# A nanobody against a PadR family regulator

The target, a PadR family transcriptional regulator from Xanthomonadales: MMSHEDNSLGAARRSQLLKGLAELAVLSAMRDGPQYGLSIVDRLKQEAGLDVAEGSIYPLLHRLEKAGSVRAEWLLVDGERPRKYYELTDSGRSDLAAVTNEWSRISRSLTEFLQRRVRHDAK

The starting binder, a 117-residue nanobody: QVQLQESGGGLVQPGGSLRLSCAASGFTSSILAMRWYRQAPGEEREFVAFIFVVNGRTNYADSVKGRFTISRDNGKNTLYLQMNSLKPEDTAVYFCVAETKDRPYSWGQGTQVTVSS

The predicted pose of the binder on its target:
Amino acid sequence: MMSHEDNSLGAARRSQLLKGLAELAVLSAMRDGPQYGLSIVDRLKQEAGLDVAEGSIYPLLHRLEKAGSVRAEWLLVDGERPRKYYELTDSGRSDLAAVTNEWSRISRSLTEFLQRRVRHDAK
Amino acid sequence: QVQLQESGGGLVQPGGSLRLSCAASGFTSSILAMRWYRQAPGEEREFVAFIFVVNGRTNYADSVKGRFTISRDNGKNTLYLQMNSLKPEDTAVYFCVAETKDRPYSWGQGTQVTVSS
């Protein structure tokens, strides 16, 4: 958590770390049923404190749709332009589980490595 | 602004049924979708059910599929959650949520459901 130091170097480092998490974050936001694309961005910022850029979200959603991990539906609302909603497919729910497992392994291992004094079990 | 008021919670025995209501008022024409969430003490809020306002399409959490039904009254802007075959693990405060065209989500105050023998 680097929120207490918002210099340009700190912001750039935060952005680089977040690049690796975009897929997990987007898949997680759709766990709660269909989502409008900009709602995903708002939810990640509001609920997780993650600033995922709009320019990153739509290319990612497109790739996930092509891969079969999400599906999209155009919904027409009176007096408004159609909105494209996204939701997880069964394959996408499996992808979310797999990416979550990988994140758990990586985050645990990296945290132990960075601490350098993490206790080790006797062998 | 959209304002939401939940009602219909209460104490019920396992296996029983309850119907929750959520009355929406204010600028209700801006509502695109509605959801139910629930939160047990010491837990994070959990998604329960979703409905698109325009076409009535629904989606449910796996934990409630087949037991809960979300619906709405088109003319009254009232959202319902019919809860059948209730279990002790369904005990929670249930929240109604409206997604509007002018984000973010609008939340109700919640209604308590307690399933206990």

The site spans a target loop from Asp32 to Tyr36, a helical stretch from Leu38 to Glu47, and strands and loop residues between Glu73 and Glu87. It mixes nonpolar patches, such as Pro34, Leu75 and Tyr85, with many charged groups. The nanobody approaches with all three CDR loops, and its framework residues Tyr37 and Phe47 meet target Asp32. Numbering runs sequentially along each chain and follows no antibody scheme.

Every structure and binding outcome here comes from prediction rather than measurement. Each trial mutates the running best and is compared with it.

## CDR2 and the target's strands

Trial 1 changes binder Phe52 to Leu, and predicted binding is essentially unchanged. Phenylalanine rests against target Pro34, Leu75 and Tyr85, while the smaller leucine keeps Leu75 and Tyr85. An aliphatic side chain apparently covers enough of this nonpolar patch, but brings no advantage, so Phe52 stays.

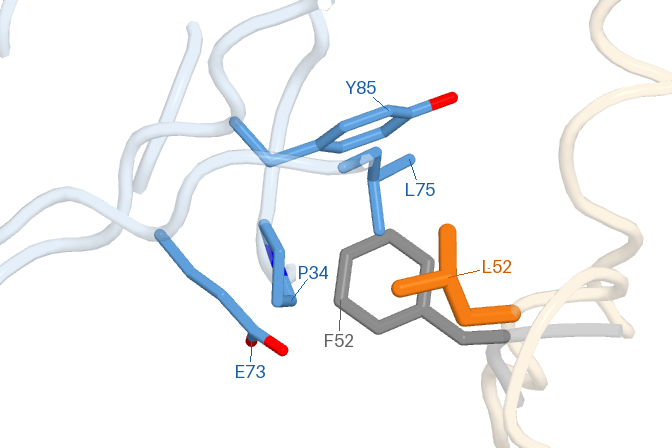
Binder Phe52 to Leu beside target Pro34, Glu73, Leu75 and Tyr85, with the old side chain gray, the new one orange and target residues blue. These views use one predicted model apiece and draw its polar contacts as dashes; only those that persist from model to model count as bonds in the text.

## CDR3 and the target's helix

Trial 2 changes binder Tyr105 to Trp, and the modelled interface improves. Tyrosine hydrogen-bonds to target Gln35 and leans on Arg43. Tryptophan gives up that bond but lies against Gln35, Ser39 and Arg43, and binder Glu99 now packs against target Tyr85. The broader ring probably covers this surface better, since even polar side chains offer carbon atoms to pack against. This design becomes the running best.

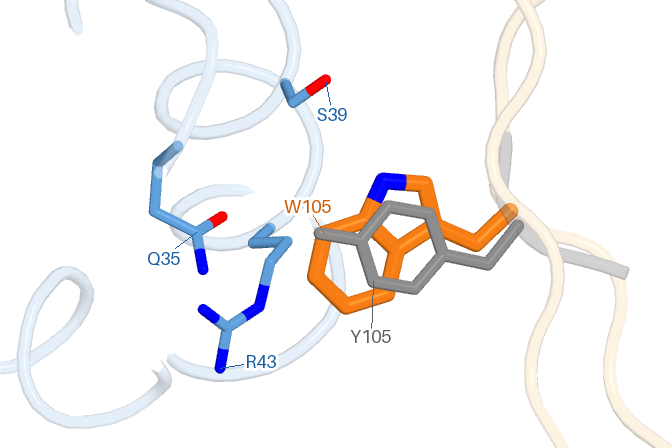
Binder Tyr105 to Trp, with target Gln35, Ser39 and Arg43.

In trial 3, binder Glu99 to Asn is predicted to impair binding severely. Glutamate hydrogen-bonds to target Ser39 and Tyr85, whereas the variant cannot be placed reliably on the target. In this background, the shorter, neutral side chain may be unable to replace those bonds. The mutation is set aside.

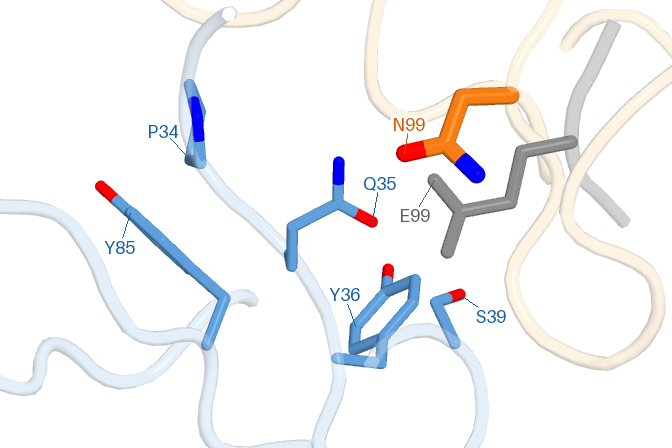
Binder Glu99 to Asn, with target Pro34, Gln35, Tyr36, Ser39 and Tyr85.

Trial 4 changes binder Trp105 to Met, and the modelled interface deteriorates. The indole ring spans target Gln35, Ser39 and Arg43, but with methionine the binding arrangement becomes uncertain. Methionine is hydrophobic too, so the position seems to favor a broad, rigid ring over a flexible chain. Trp105 stays.

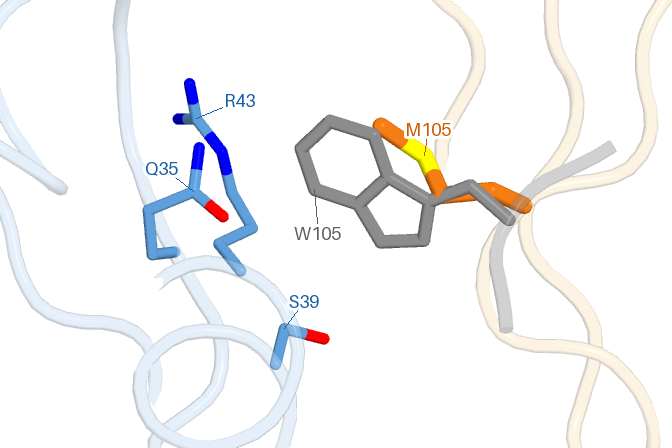
Binder Trp105 to Met, with target Gln35, Ser39 and Arg43.

## Around the target's Pro34 loop

Trial 5 combines binder Ala33 to Ile, Arg35 to Trp, Asn55 to Arg and Glu99 to Asn, and predicted binding is greatly improved. Ala33 has no lasting contact, whereas isoleucine reaches target Pro34 and Tyr85. Arg35 hydrogen-bonds to the backbone of target Pro34; tryptophan instead bonds to the backbone of target Asp32 and packs against that residue and Gln35. Arg55 loses the asparagine's bond to target Glu73 and finds no steady partner. Asn99 trades the glutamate's contacts with target Ser39 and Tyr85 for packing on Tyr36.

Neighbors shift as well. Binder Tyr37 gains a bond to target Arg43, binder Phe50 reaches target Gly33, binder Leu32 exchanges target Arg83 for Tyr85, and binder Asn59 leaves target Pro34. Fuller packing around the loop is a plausible explanation, but this trial cannot credit any single mutation. Notice that Glu99 to Asn, damaging alone, is accommodated in this company. All four mutations enter the running best.

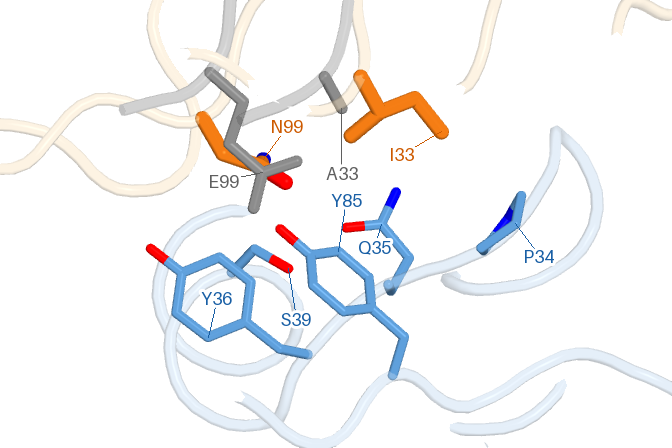
Binder Glu99 to Asn and Ala33 to Ile, with target Pro34, Gln35, Tyr36, Ser39 and Tyr85.

## Along the CDR3 loop

With binder Pro104 to Ala in trial 6, the modelled interface deteriorates sharply. Proline nestles against target Leu38, Ser39 and Asp42, and the alanine variant yields no trustworthy placement. Proline both supplies nonpolar surface and restrains the backbone, and losing either could matter. Pro104 is retained.

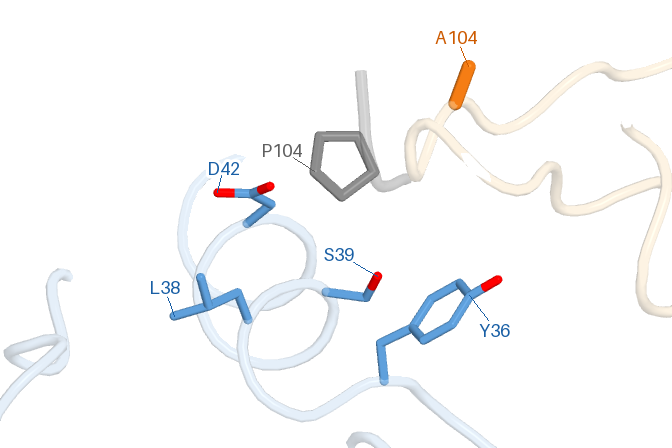
Binder Pro104 to Ala, with target Tyr36, Leu38, Ser39 and Asp42.

Trial 7 changes binder Lys101 to Pro and leaves predicted binding about the same. Lysine has no persistent contact in the running best. Proline touches target Tyr36 and Arg83, and binder Ser30 and Leu32 also engage Arg83. The contacts do not explain why these additions bring no benefit. Lys101 stays.

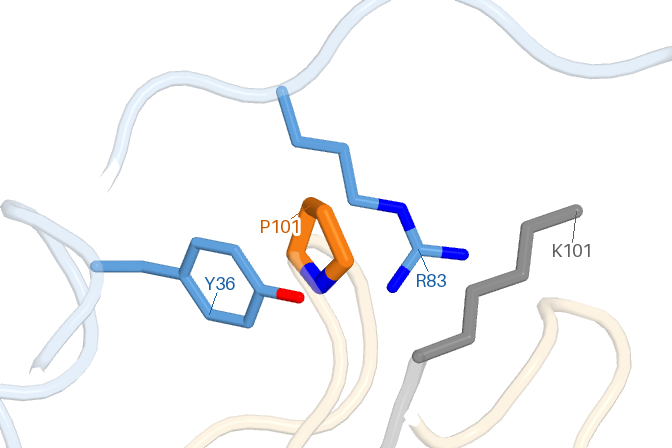
Binder Lys101 to Pro near target Tyr36 and Arg83, with the old binder overlaid on the new pose.

Trial 8 takes binder Arg103 to Asn, and predicted binding is unchanged or nearly so. Arginine only grazes target Asp42 and Gln46, and asparagine holds no contact, while binder Ser30 and Leu32 again pick up target Arg83. A positive charge near an aspartate seems to add little when the two scarcely meet. The mutation is not kept.

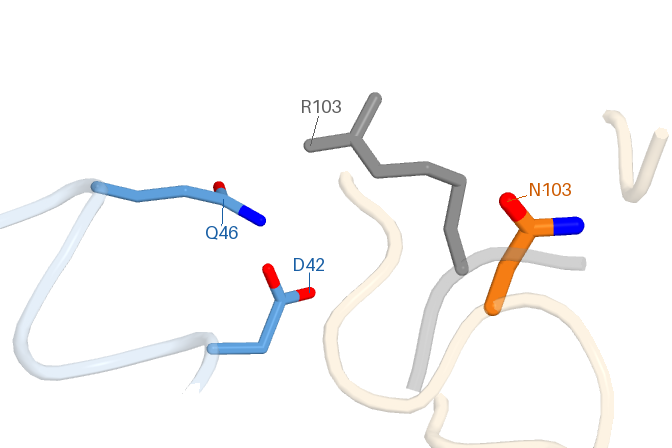
Binder Arg103 to Asn, with target Asp42 and Gln46.

## CDR1 and the surface around Val77

In trial 9, binder Leu32 to Phe makes no clear difference to predicted binding. Leucine covers target Leu75, Val77 and Tyr85. Phenylalanine keeps these and adds Arg83, and binder Trp107 gains a hydrogen bond to target Glu47. Either hydrophobic side chain appears to serve this patch, and Leu32 remains.

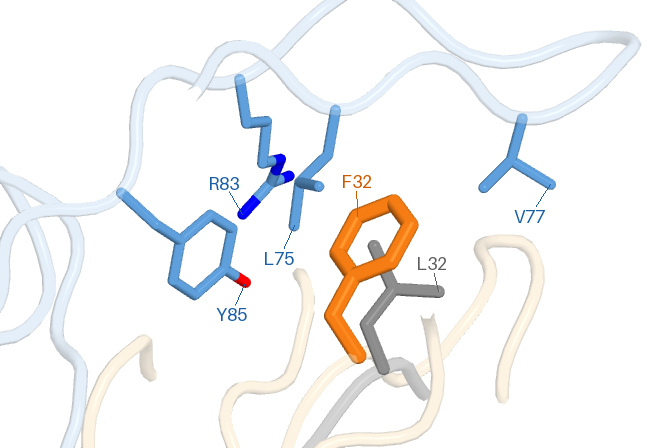
Binder Leu32 to Phe, with target Leu75, Val77, Arg83 and Tyr85.

Trial 10 changes binder Ser30 to Phe, and the modelled interface holds level. Serine brushes target Val77 and Glu80, and phenylalanine just as lightly brushes Glu80 and Arg83. At this rim position, a large ring probably finds nowhere to bury itself. Ser30 stays.

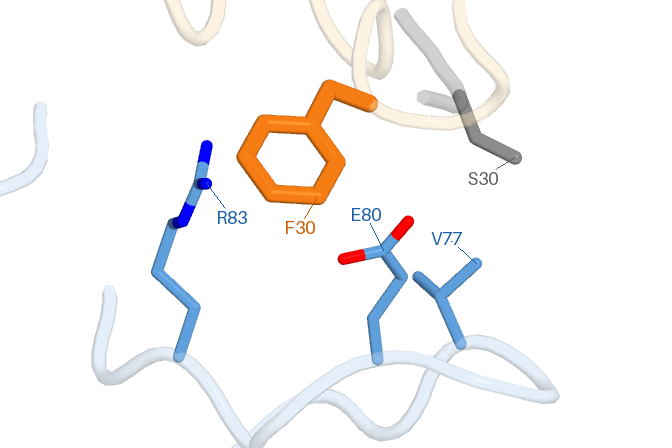
Binder Ser30 to Phe, with target Val77, Glu80 and Arg83.

## Across the three CDRs

Binder Phe50 to Leu, in trial 11, is predicted to impair binding greatly. Phenylalanine lies across target Asp32, Gly33 and Pro34, and with leucine no dependable arrangement emerges. A flat ring likely suits the backbone exposed at glycine and the neighboring proline ring. The same swap that position 52 tolerates is costly here, and Phe50 stays.

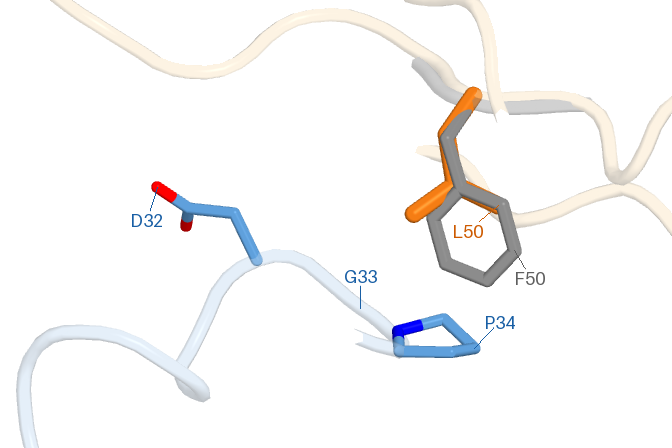
Binder Phe50 to Leu near target Asp32, Gly33 and Pro34, with the variant overlaid on the earlier design's pose.

Trial 12 changes binder Pro104 to Asp, and predicted binding is much reduced. Aspartate keeps none of the proline's packing on target Leu38, Ser39 and Asp42. Binder Asn99 also loses target Tyr36, although binder Arg55 now touches target Glu73. Repulsion from target Asp42 could contribute, but neutral alanine also fares badly, so loss of the proline ring is the simpler inference. The running best stands.

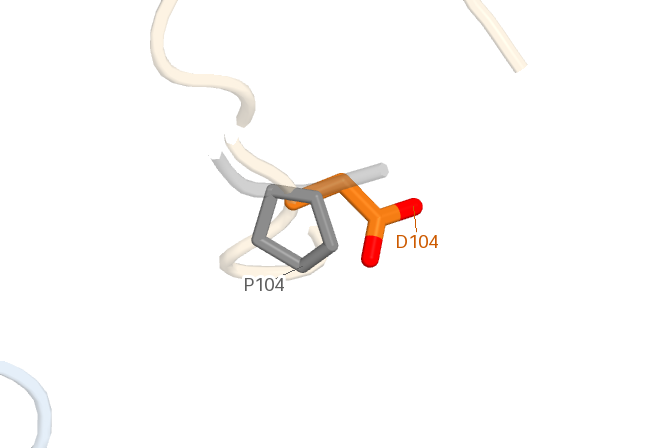
Binder Pro104 to Asp, with the old binder overlaid on the new pose and no target residue near enough to draw.

Trial 13 combines binder Ser30 to Arg, Leu32 to Glu, Ile33 to Asn and Thr100 to Tyr, and the modelled interface deteriorates badly. The variant has no reliable placement. Ser30 and Thr100 make only glancing contacts in the running best, but Leu32 and Ile33 together cover target Pro34, Leu75, Val77 and Tyr85. Putting polar groups against that patch is a likely cause, though no mutation is isolated. None is kept.

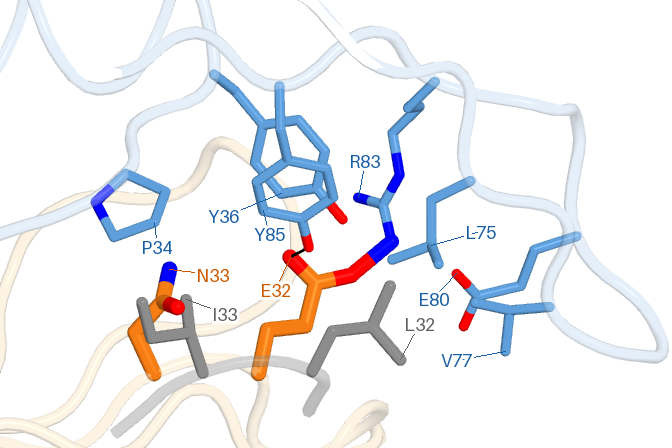
Binder Leu32 to Glu and Ile33 to Asn, with target Pro34, Tyr36, Leu75, Val77, Glu80, Arg83 and Tyr85.

Trial 14 brings together binder Ile33 to Asp, Phe50 to Val, Phe52 to Val and Pro104 to Phe, and predicted binding falls steeply. The first three original residues all press on target Pro34, while Pro104 meets the helix. The variant's position on the target is left unresolved. Disturbing both regions may be too much, but the damage cannot be apportioned. The running best is unaltered.

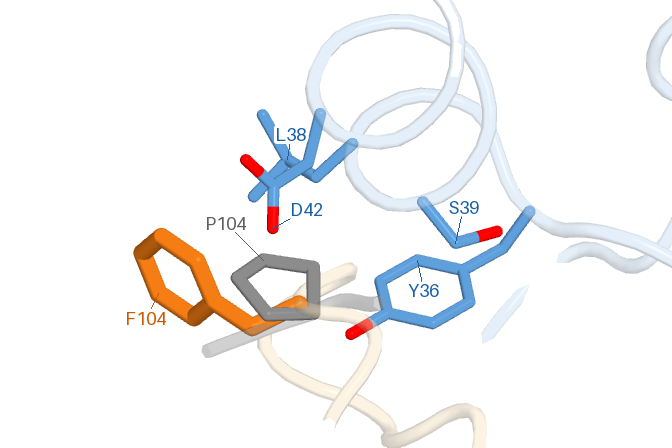
Binder Pro104 to Phe near target Tyr36, Leu38, Ser39 and Asp42, with the variant overlaid on the earlier design's pose.

## Target Glu73 and the loop backbone

Trial 15 changes binder Val54 to Ser, which is predicted to improve binding. Valine packs on target Leu75. Serine keeps that contact and adds a hydrogen bond to target Glu73, while binder Asn99 gains one to target Tyr85. A small hydroxyl-bearing residue seems well suited to the boundary between a nonpolar patch and a carboxylate. This becomes the running best.

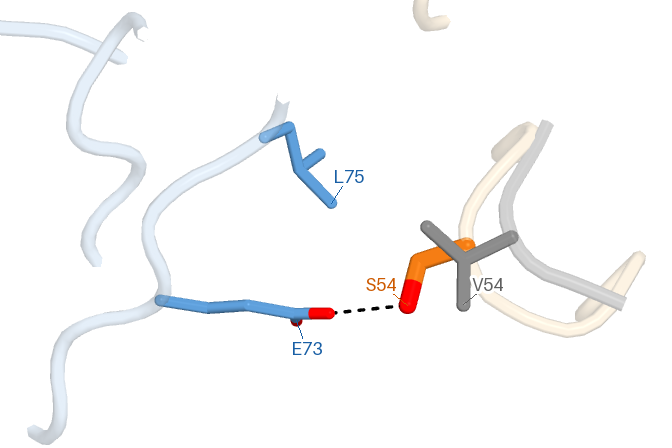
Binder Val54 to Ser, with target Glu73 and Leu75.

Trial 16 returns binder Trp35 to Arg, and predicted binding is sharply reduced. Tryptophan bonds to the backbone of target Asp32 and packs on Gln35, whereas arginine bonds to the backbone of Pro34 without that packing. Binder Leu32, Phe50 and Ser54 lose their contacts with target Val77, Asp32 and Glu73, respectively. New contacts from binder Ser30, Thr100 and Lys101 to target Glu80, Tyr36 and Arg83 evidently do not compensate. This reversal isolates one mutation from trial 5 and suggests that tryptophan helps seat the surrounding interface. Trp35 stays.

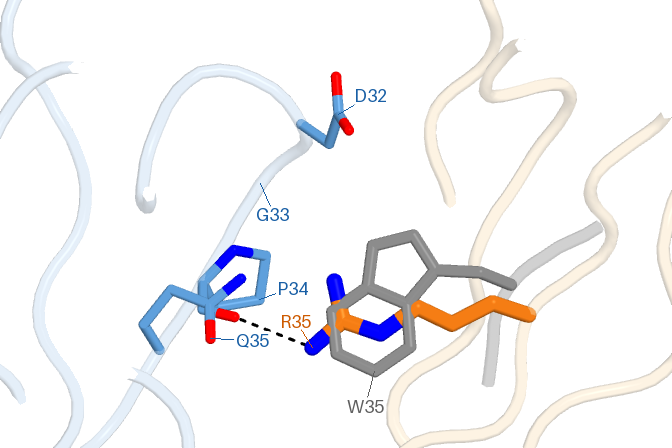
Binder Trp35 to Arg, with target Asp32, Gly33, Pro34 and Gln35.

## What this target wants

The overall best is the design from trial 15, carrying Ile33, Trp35, Ser54, Arg55, Asn99 and Trp105. Its interface is modelled with confidence, and its predicted binding is far better than that of the starting nanobody.

Its sequence: QVQLQESGGGLVQPGGSLRLSCAASGFTSSILIMWWYRQAPGEEREFVAFIFVSRGRTNYADSVKGRFTISRDNGKNTLYLQMNSLKPEDTAVYFCVANTKDRPWSWGQGTQVTVSS

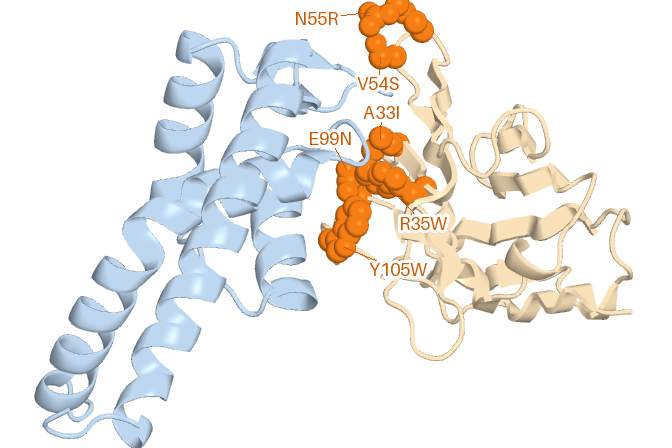
The whole final complex, with the target pale blue, the binder pale orange and side chains that differ from the start as orange spheres.

The predictions favor aromatic cover for the target's Asp32 to Gln35 loop, supplied by binder Trp35 and Phe50, with framework Tyr37 and Phe47 alongside. Against the helix, they favor binder Pro104 for its compact ring and Trp105 for its broad one.

Over target Pro34, Leu75, Val77 and Tyr85, the models favor hydrophobic side chains. Leucine or phenylalanine serves at binder positions 32 and 52, while Ile33 has support only from combined mutations. At the polar border, binder Ser54 bonds to target Glu73, and binder Arg57, never varied, forms a salt bridge with target Glu87. Binder position 99 depends on its surroundings, and the single mutations at 30, 101 and 103 make little predicted difference.

The predictions argue against giving up the rings at binder positions 35, 50, 104 and 105 and, more tentatively, against polar residues at 32 and 33. They also caution against assuming that an added contact means a better design.